Minibinder design against a Prymnesiovirus NADAR protein

The target was a NADAR domain-containing protein from an unclassified Prymnesiovirus.

Target sequence: MELHIKFHSNAIKPFNKLSNFANIEGGIELDGLIYPSSEHMYQSRKFVDKKRFSVEGDLGVWSGFCLVSDKTNDYWKAKDNIGIIAKMATSKKMILKLGLIKIEGFQSTHELWNTILTKKYEVKEFEEILKKTDNLYLLEFDRNAVKLGSFWGGNSVDNVLYGENTMGKYLMKVRDNL

Starting binder: MSSFFLLSRVGPVLAEFAIEAIQKYKKENGLTGKLSDDELDEAFEQYFRENNDDDLIDKFMKRLMERDPDLKEFR

Predicted starting complex, target first:
Amino acid sequence: MELHIKFHSNAIKPFNKLSNFANIEGGIELDGLIYPSSEHMYQSRKFVDKKRFSVEGDLGVWSGFCLVSDKTNDYWKAKDNIGIIAKMATSKKMILKLGLIKIEGFQSTHELWNTILTKKYEVKEFEEILKKTDNLYLLEFDRNAVKLGSFWGGNSVDNVLYGENTMGKYLMKVRDNL
Amino acid sequence: MSSFFLLSRVGPVLAEFAIEAIQKYKKENGLTGKLSDDELDEAFEQYFRENNDDDLIDKFMKRLMERDPDLKEFR
């Protein structure tokens, strides 16, 4: 019997949708803008023009199609993982090429993540998925946590948990308030 | 190029770059499955180091100009 659920975009369905990259049908709203994933909403907080990351912006519009195939992992066709666009867009070189302007004073706080995750898991589909995890420990997978540690995620080897798993802890706190 | 044209094509091109970076990183490191956030950062940095700025600009613009009109489905 598993003592925990490892979640990531390639996890066993439906728990792959616990990933911040997962598409959210209908989107989630913050300050009058609708975002297609929790990753989009999160990354938008770092920049002046938040609309770029919304369903009306160039970084939030998605057809679900990609010309590049990964035979070993079809999830990277991005049809189910729109958040990869926001992640790529906010890499150091792409920020400059896309003309994204960082705000001053951005902080990745528990309060921010609680807001984002609460909005995601108020969506009926995602609420049901989170409830299916019952009271199991939720571990945001990071294969390198054993050797390098991990602030956001972790890994399990021989039933020993490694990494701080901050994202999993935030998610479990949201689950407790359902 | 109109802003509408750029709006509808940027996301798919970024997704293609990300997937190419991920595929190459996974092959070179003998990995299967999805990458962690830190691994994605490394894969993208590696991708940009291996594709000089001129090549990336050319690839980006070429794909924007050639991108499939099926982006209408997202609307």

All structures and outcomes here were predicted by a model, not measured, and real binding may differ.

Round 1 changed binder leucine 7 to glycine and isoleucine 19 to tyrosine. Leu7 had rested against target Asp58, and Ile19 had grazed target Ala78. The variant ranked far lower and could not be placed reliably on the target. These modest contacts did not explain so large a loss.

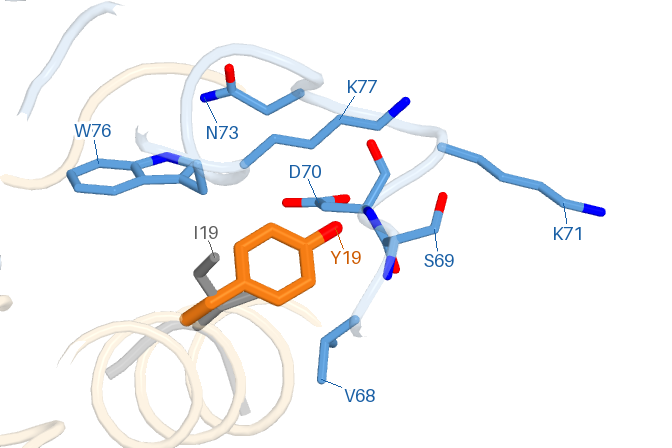
Isoleucine 19 to tyrosine, overlaid on the earlier pose, with the old side chain gray, the new one orange and target residues including Asn73 and Trp76 blue. These views use one predicted model apiece and draw its polar contacts as dashes; the discussion ignores those that don't recur across predictions.

Round 2, again from the starting design, swapped isoleucine 22 to valine, lysine 34 to arginine, isoleucine 57 to valine and phenylalanine 74 to leucine. Lys34 had touched target Asn10 and made a backbone hydrogen bond to Arg143, Ile22 had brushed target Ile84, and the others had no steady partner. The modelled interface deteriorated severely, leaving no dependable pose. Which of these conservative swaps mattered was unclear.

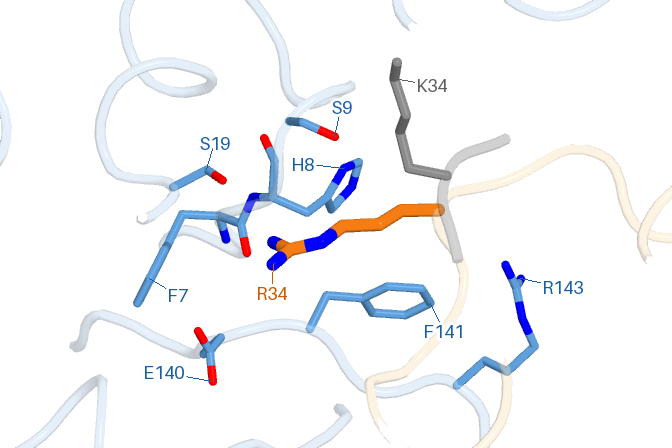
Lysine 34 to arginine, overlaid on the earlier pose near target His8, Ser9 and Arg143.

Round 3 changed that same loop residue, lysine 34, to aspartate, along with aspartate 37 to serine and lysine 72 to glutamate. Asp37 had grazed target Phe21 and Lys87, while Lys72 had no lasting contact. The variant ranked higher and became the best design so far. Asp34 hydrogen-bonded to target His8, Asn10 and the backbone of Ser9 and Asn10, and Ser37 to target Lys87. Binder Phe44 also reached target Ser91, though Gly11 lost its backbone bond to target Asp58. The short polar side chains probably suited these hydrogen-bond donors.

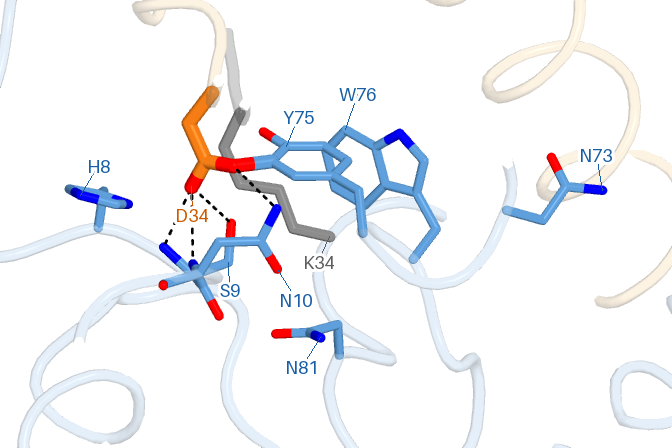
Lysine 34 to aspartate beside target His8, Ser9 and Asn10.

Round 4 swapped leucine 7 to glutamine, glutamate 39 to histidine and aspartate 53 to glutamine. Leu7 had touched target Asp58, Glu39 had paired with target Arg143 and Asn144, and Asp53 with target Lys93 and Lys97. The set was predicted to weaken binding greatly. No reliable pose emerged, plausibly because acids facing positive target residues had been removed.

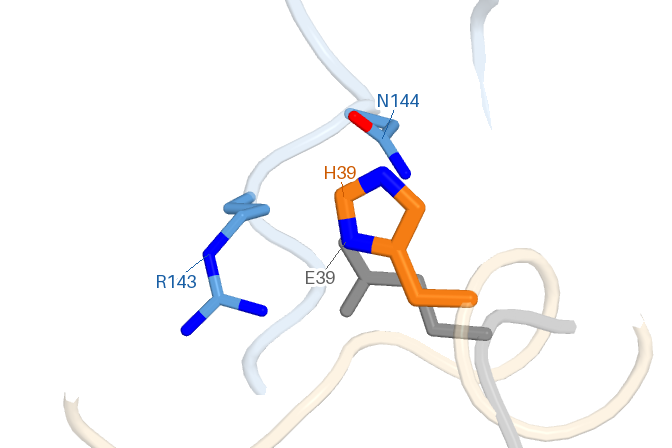
Glutamate 39 to histidine, overlaid on the earlier pose near target Arg143 and Asn144.

In round 5, arginine 9 went to histidine, phenylalanine 44 to tyrosine and phenylalanine 48 to alanine. Arg9 had no steady partner, but Phe44 had lain against target Lys87, Met88 and Ser91, and Phe48 against Met88, Lys93 and Met94. The result ranked far lower, with its placement uncertain. Removing one ring and making the other more polar may have spoiled the packing around the target's methionines.

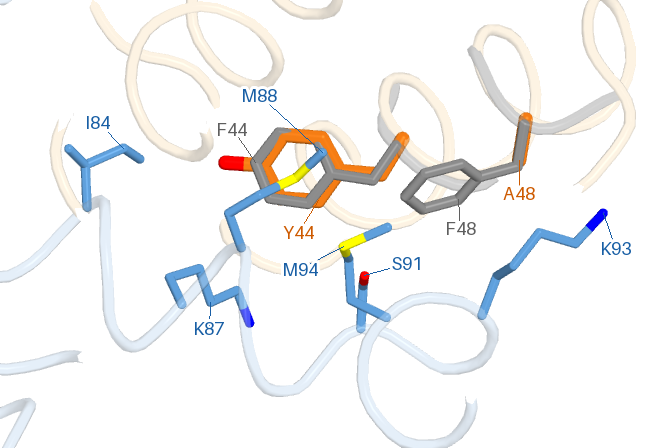
Phenylalanine 44 to tyrosine and phenylalanine 48 to alanine, overlaid on the earlier pose near target Met88 and Met94.

Round 6 changed leucine 7 and valine 10 to tryptophan, and leucine 35 to serine. The first two had touched target Asp58, and Leu35 had skimmed target Tyr75 and Arg143. This was predicted to be very harmful, and no convincing complex formed. The bulky rings may not have fitted, although neither was tested alone.

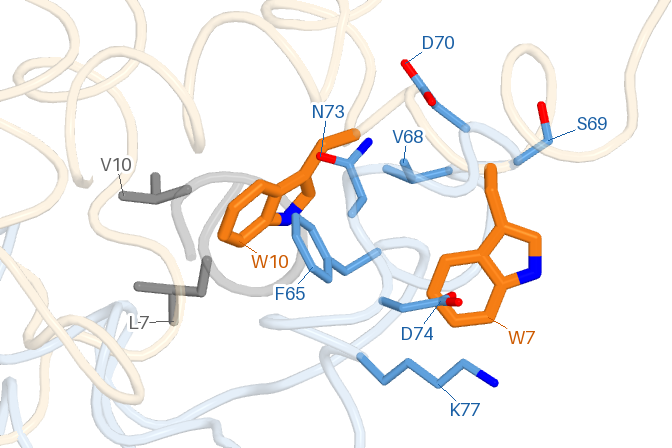
Leucine 7 and valine 10 to tryptophan, overlaid on the earlier pose near target Phe65, Val68 and Asn73.

Round 7 swapped only aspartate 41 to tyrosine. Asp41 had formed a salt bridge with target Lys87. The modelled interface deteriorated sharply, and the binder had no trustworthy position. The lysine probably needed a compact negative partner rather than a large neutral ring.

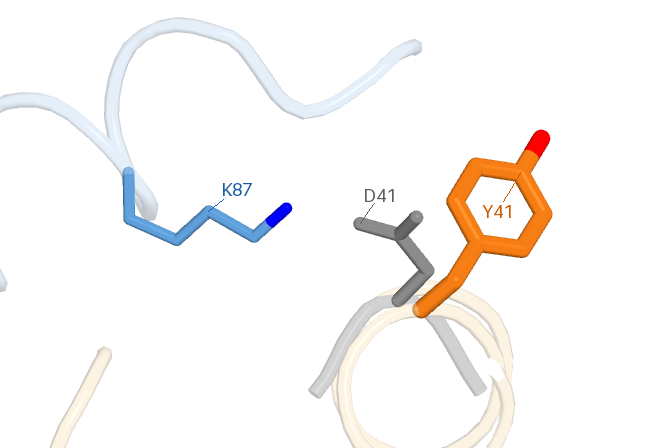
Aspartate 41 to tyrosine, overlaid on the earlier pose beside target Lys87.

Round 8 changed glycine 33 to glutamate, at a loop position that had lightly touched target Tyr75 and Arg143. The modelled interface improved, and the swap was kept. Glu33 lay against target Phe141, so the benefit may have come from added packing rather than charge. Binder Ala15 settled against target Ile85 and binder Leu31 against target Arg143, although that arginine lost its packing with Glu39 and its bond to the binder's Thr32 backbone.

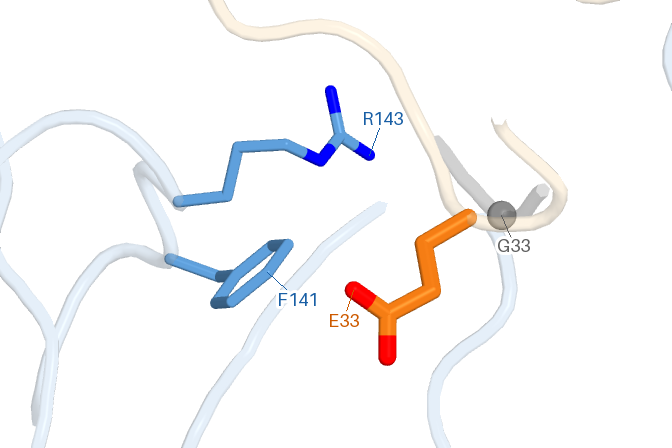
Glycine 33 to glutamate with target Phe141 and Arg143.

Round 9 swapped leucine 14 to lysine in the first helix, where Leu14 had nestled among target Ile85, Met88, Ala89 and Met94. The variant ranked far below the best design so far and lacked a reliable pose. Burying a charge in this hydrophobic patch was the likely cost.

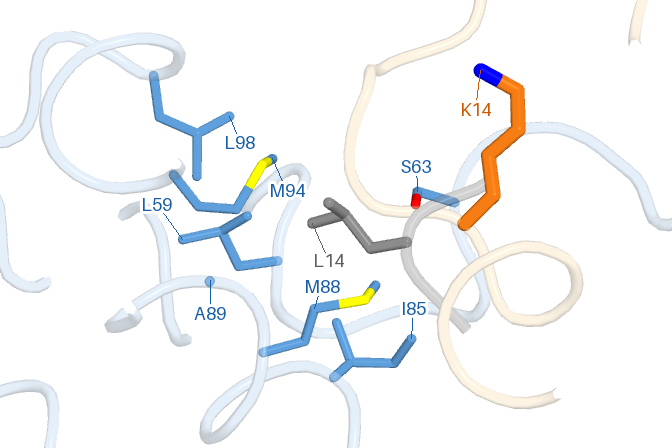
Leucine 14 to lysine with target Ile85, Met88, Ala89 and Met94.

Round 10 changed methionine 1 to leucine, leucine 7 to glycine, lysine 59 to glutamate and methionine 61 to isoleucine. Leu7 by now only grazed target Asp58, and the rest had no steady contacts. The combination was predicted to be helpful and was carried forward. The swapped positions gained no contacts, but binder Ile19 now met target Asp74 and binder Ile57 met target Lys97, suggesting an indirect effect. Gly7, part of the discarded round 1 pair, was tolerated in this setting.

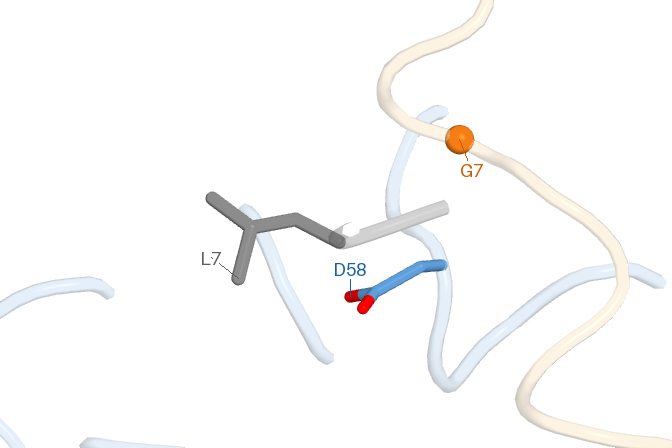
Leucine 7 to glycine near target Asp58, with the old binder laid onto the new pose.

Round 11 swapped isoleucine 19 to tyrosine and isoleucine 57 to aspartate, the residues that had just reached target Asp74 and Lys97. The pair was predicted to strengthen binding and gave the new best design so far. Tyr19 lay against target Tyr75, and Asp57 formed a salt bridge with Lys97. Aromatic packing, charge pairing or both could have helped. Both round 1 swaps were now present, so their effect apparently depended on the surrounding sequence.

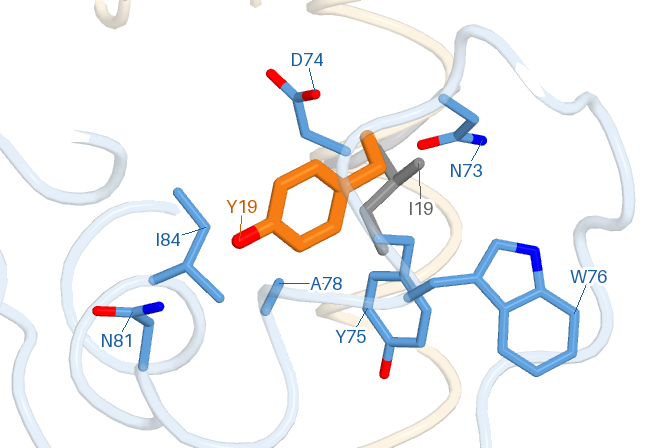
Isoleucine 19 to tyrosine among target Asp74, Tyr75 and Ala78.

Round 12 changed proline 12 to leucine and tyrosine 19 to phenylalanine. Pro12 had brushed target Val61, Trp62, Tyr75 and Ile85, and Tyr19 had rested on Tyr75. The swaps were predicted to be harmless but brought no gain and were not kept. Leu12 grazed target Trp62 and Leu67, Phe19 met target Asp74, Ala78 and Ile84, and binder Asp53 lost its bridge to Lys97. The tyrosine hydroxyl seemed dispensable here.

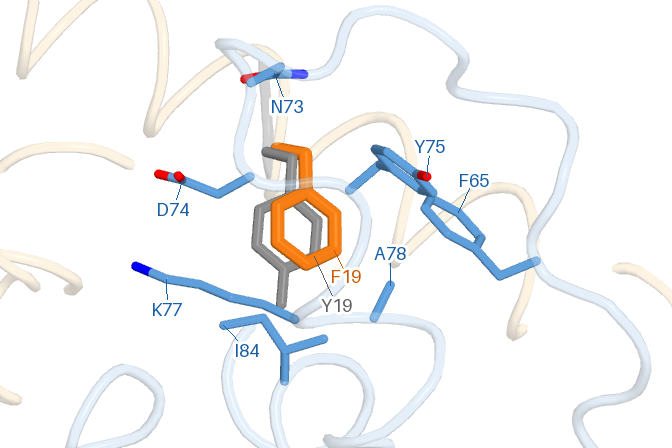
Tyrosine 19 to phenylalanine with target Asp74, Tyr75, Ala78 and Ile84.

In round 13, the sole swap was phenylalanine 48 to leucine. The ring had covered target Met88, Lys93 and Met94. This variant ranked far lower. The binder adopted a different pose, with Leu48 against target Lys87 and Met88. In line with round 5, the site seemed to need a large ring, since hydrophobicity alone did not suffice.

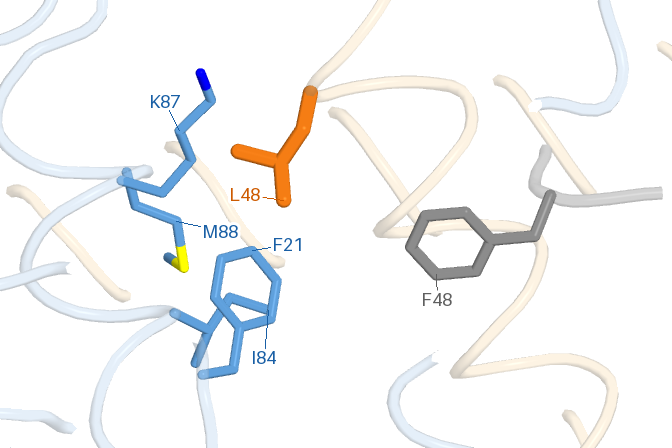
Phenylalanine 48 to leucine near target Lys87 and Met88, with the old binder laid onto the new pose.

Round 14 changed glutamate 45 to aspartate. Glu45 had formed a salt bridge with target Lys92. The swap was predicted to weaken binding. Asp45 held no steady contact, probably because it was one carbon too short. Other contacts rearranged too: binder Ala18 gained target Trp76, for example, while binder Lys26 lost its bridge to target Asp74.

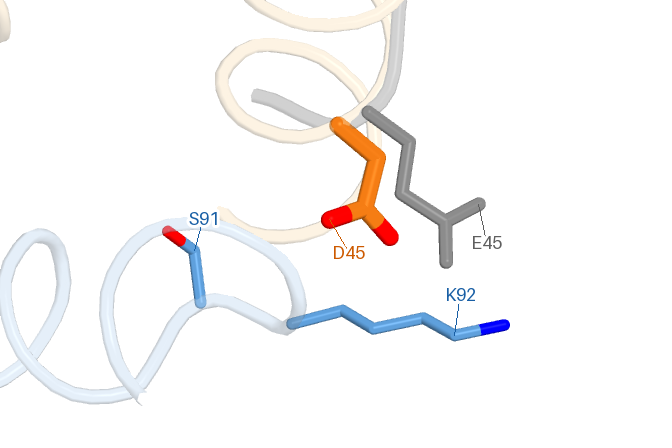
Glutamate 45 to aspartate beside target Ser91 and Lys92.

Round 15 swapped serine 8 to isoleucine, leucine 40 to isoleucine and arginine 67 to tyrosine. On the target, Ser8 had touched Val61, Leu40 had lain against Phe21 and Lys87, and Arg67 had skimmed Phe65 and Cys66. The modelled interface deteriorated. Ile8 only grazed target Asp58, Ile40 added target Ile84, and Tyr67 met target Val68. The pose shifted, and lost contacts with target Trp62, Asp74 and Phe141 may have outweighed the gains.

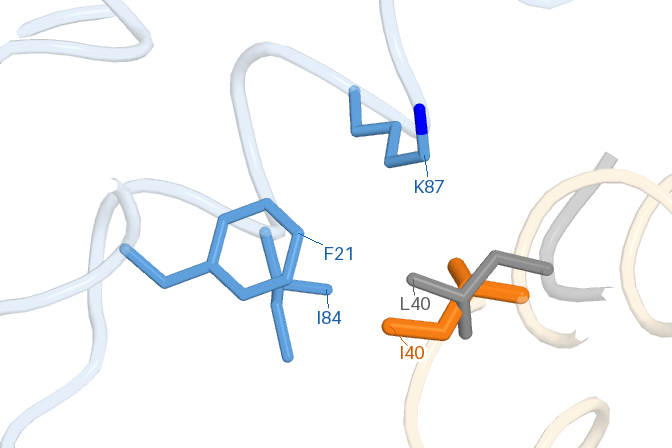
Leucine 40 to isoleucine with target Phe21, Ile84 and Lys87.

The best design overall came from round 11. It carried the swaps of rounds 3, 8, 10 and 11, ranked far higher than the start and had a confidently predicted interface.

Final binder: LSSFFLGSRVGPVLAEFAYEAIQKYKKENGLTEDLSSDELDEAFEQYFRENNDDDLDDEFIKRLMERDPDLEEFR

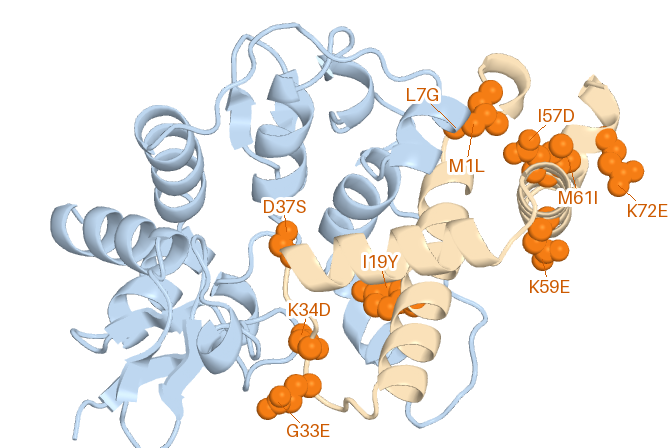
The final complex, with the target pale blue, the binder pale orange and side chains that differ from the start as orange spheres.

The predictions favored a hydrophobic center on target Met88 and Met94, covered by a nonpolar binder Leu14 and the rings of Phe44 and Phe48. Around it they favored binder acids facing target bases: Glu39 with Arg143, Asp41 with Lys87, Glu45 with Lys92, Asp53 with Lys93 and Lys97, and Asp57 with Lys97. Binder Glu33 helped as a single swap, while short polar residues at 34 and 37 and an aromatic at 19 were supported only in combination with other swaps. The clearest things to avoid were a positive charge at binder position 14, a bulky neutral residue at 41, a shorter acid at 45 and a smaller side chain at 48.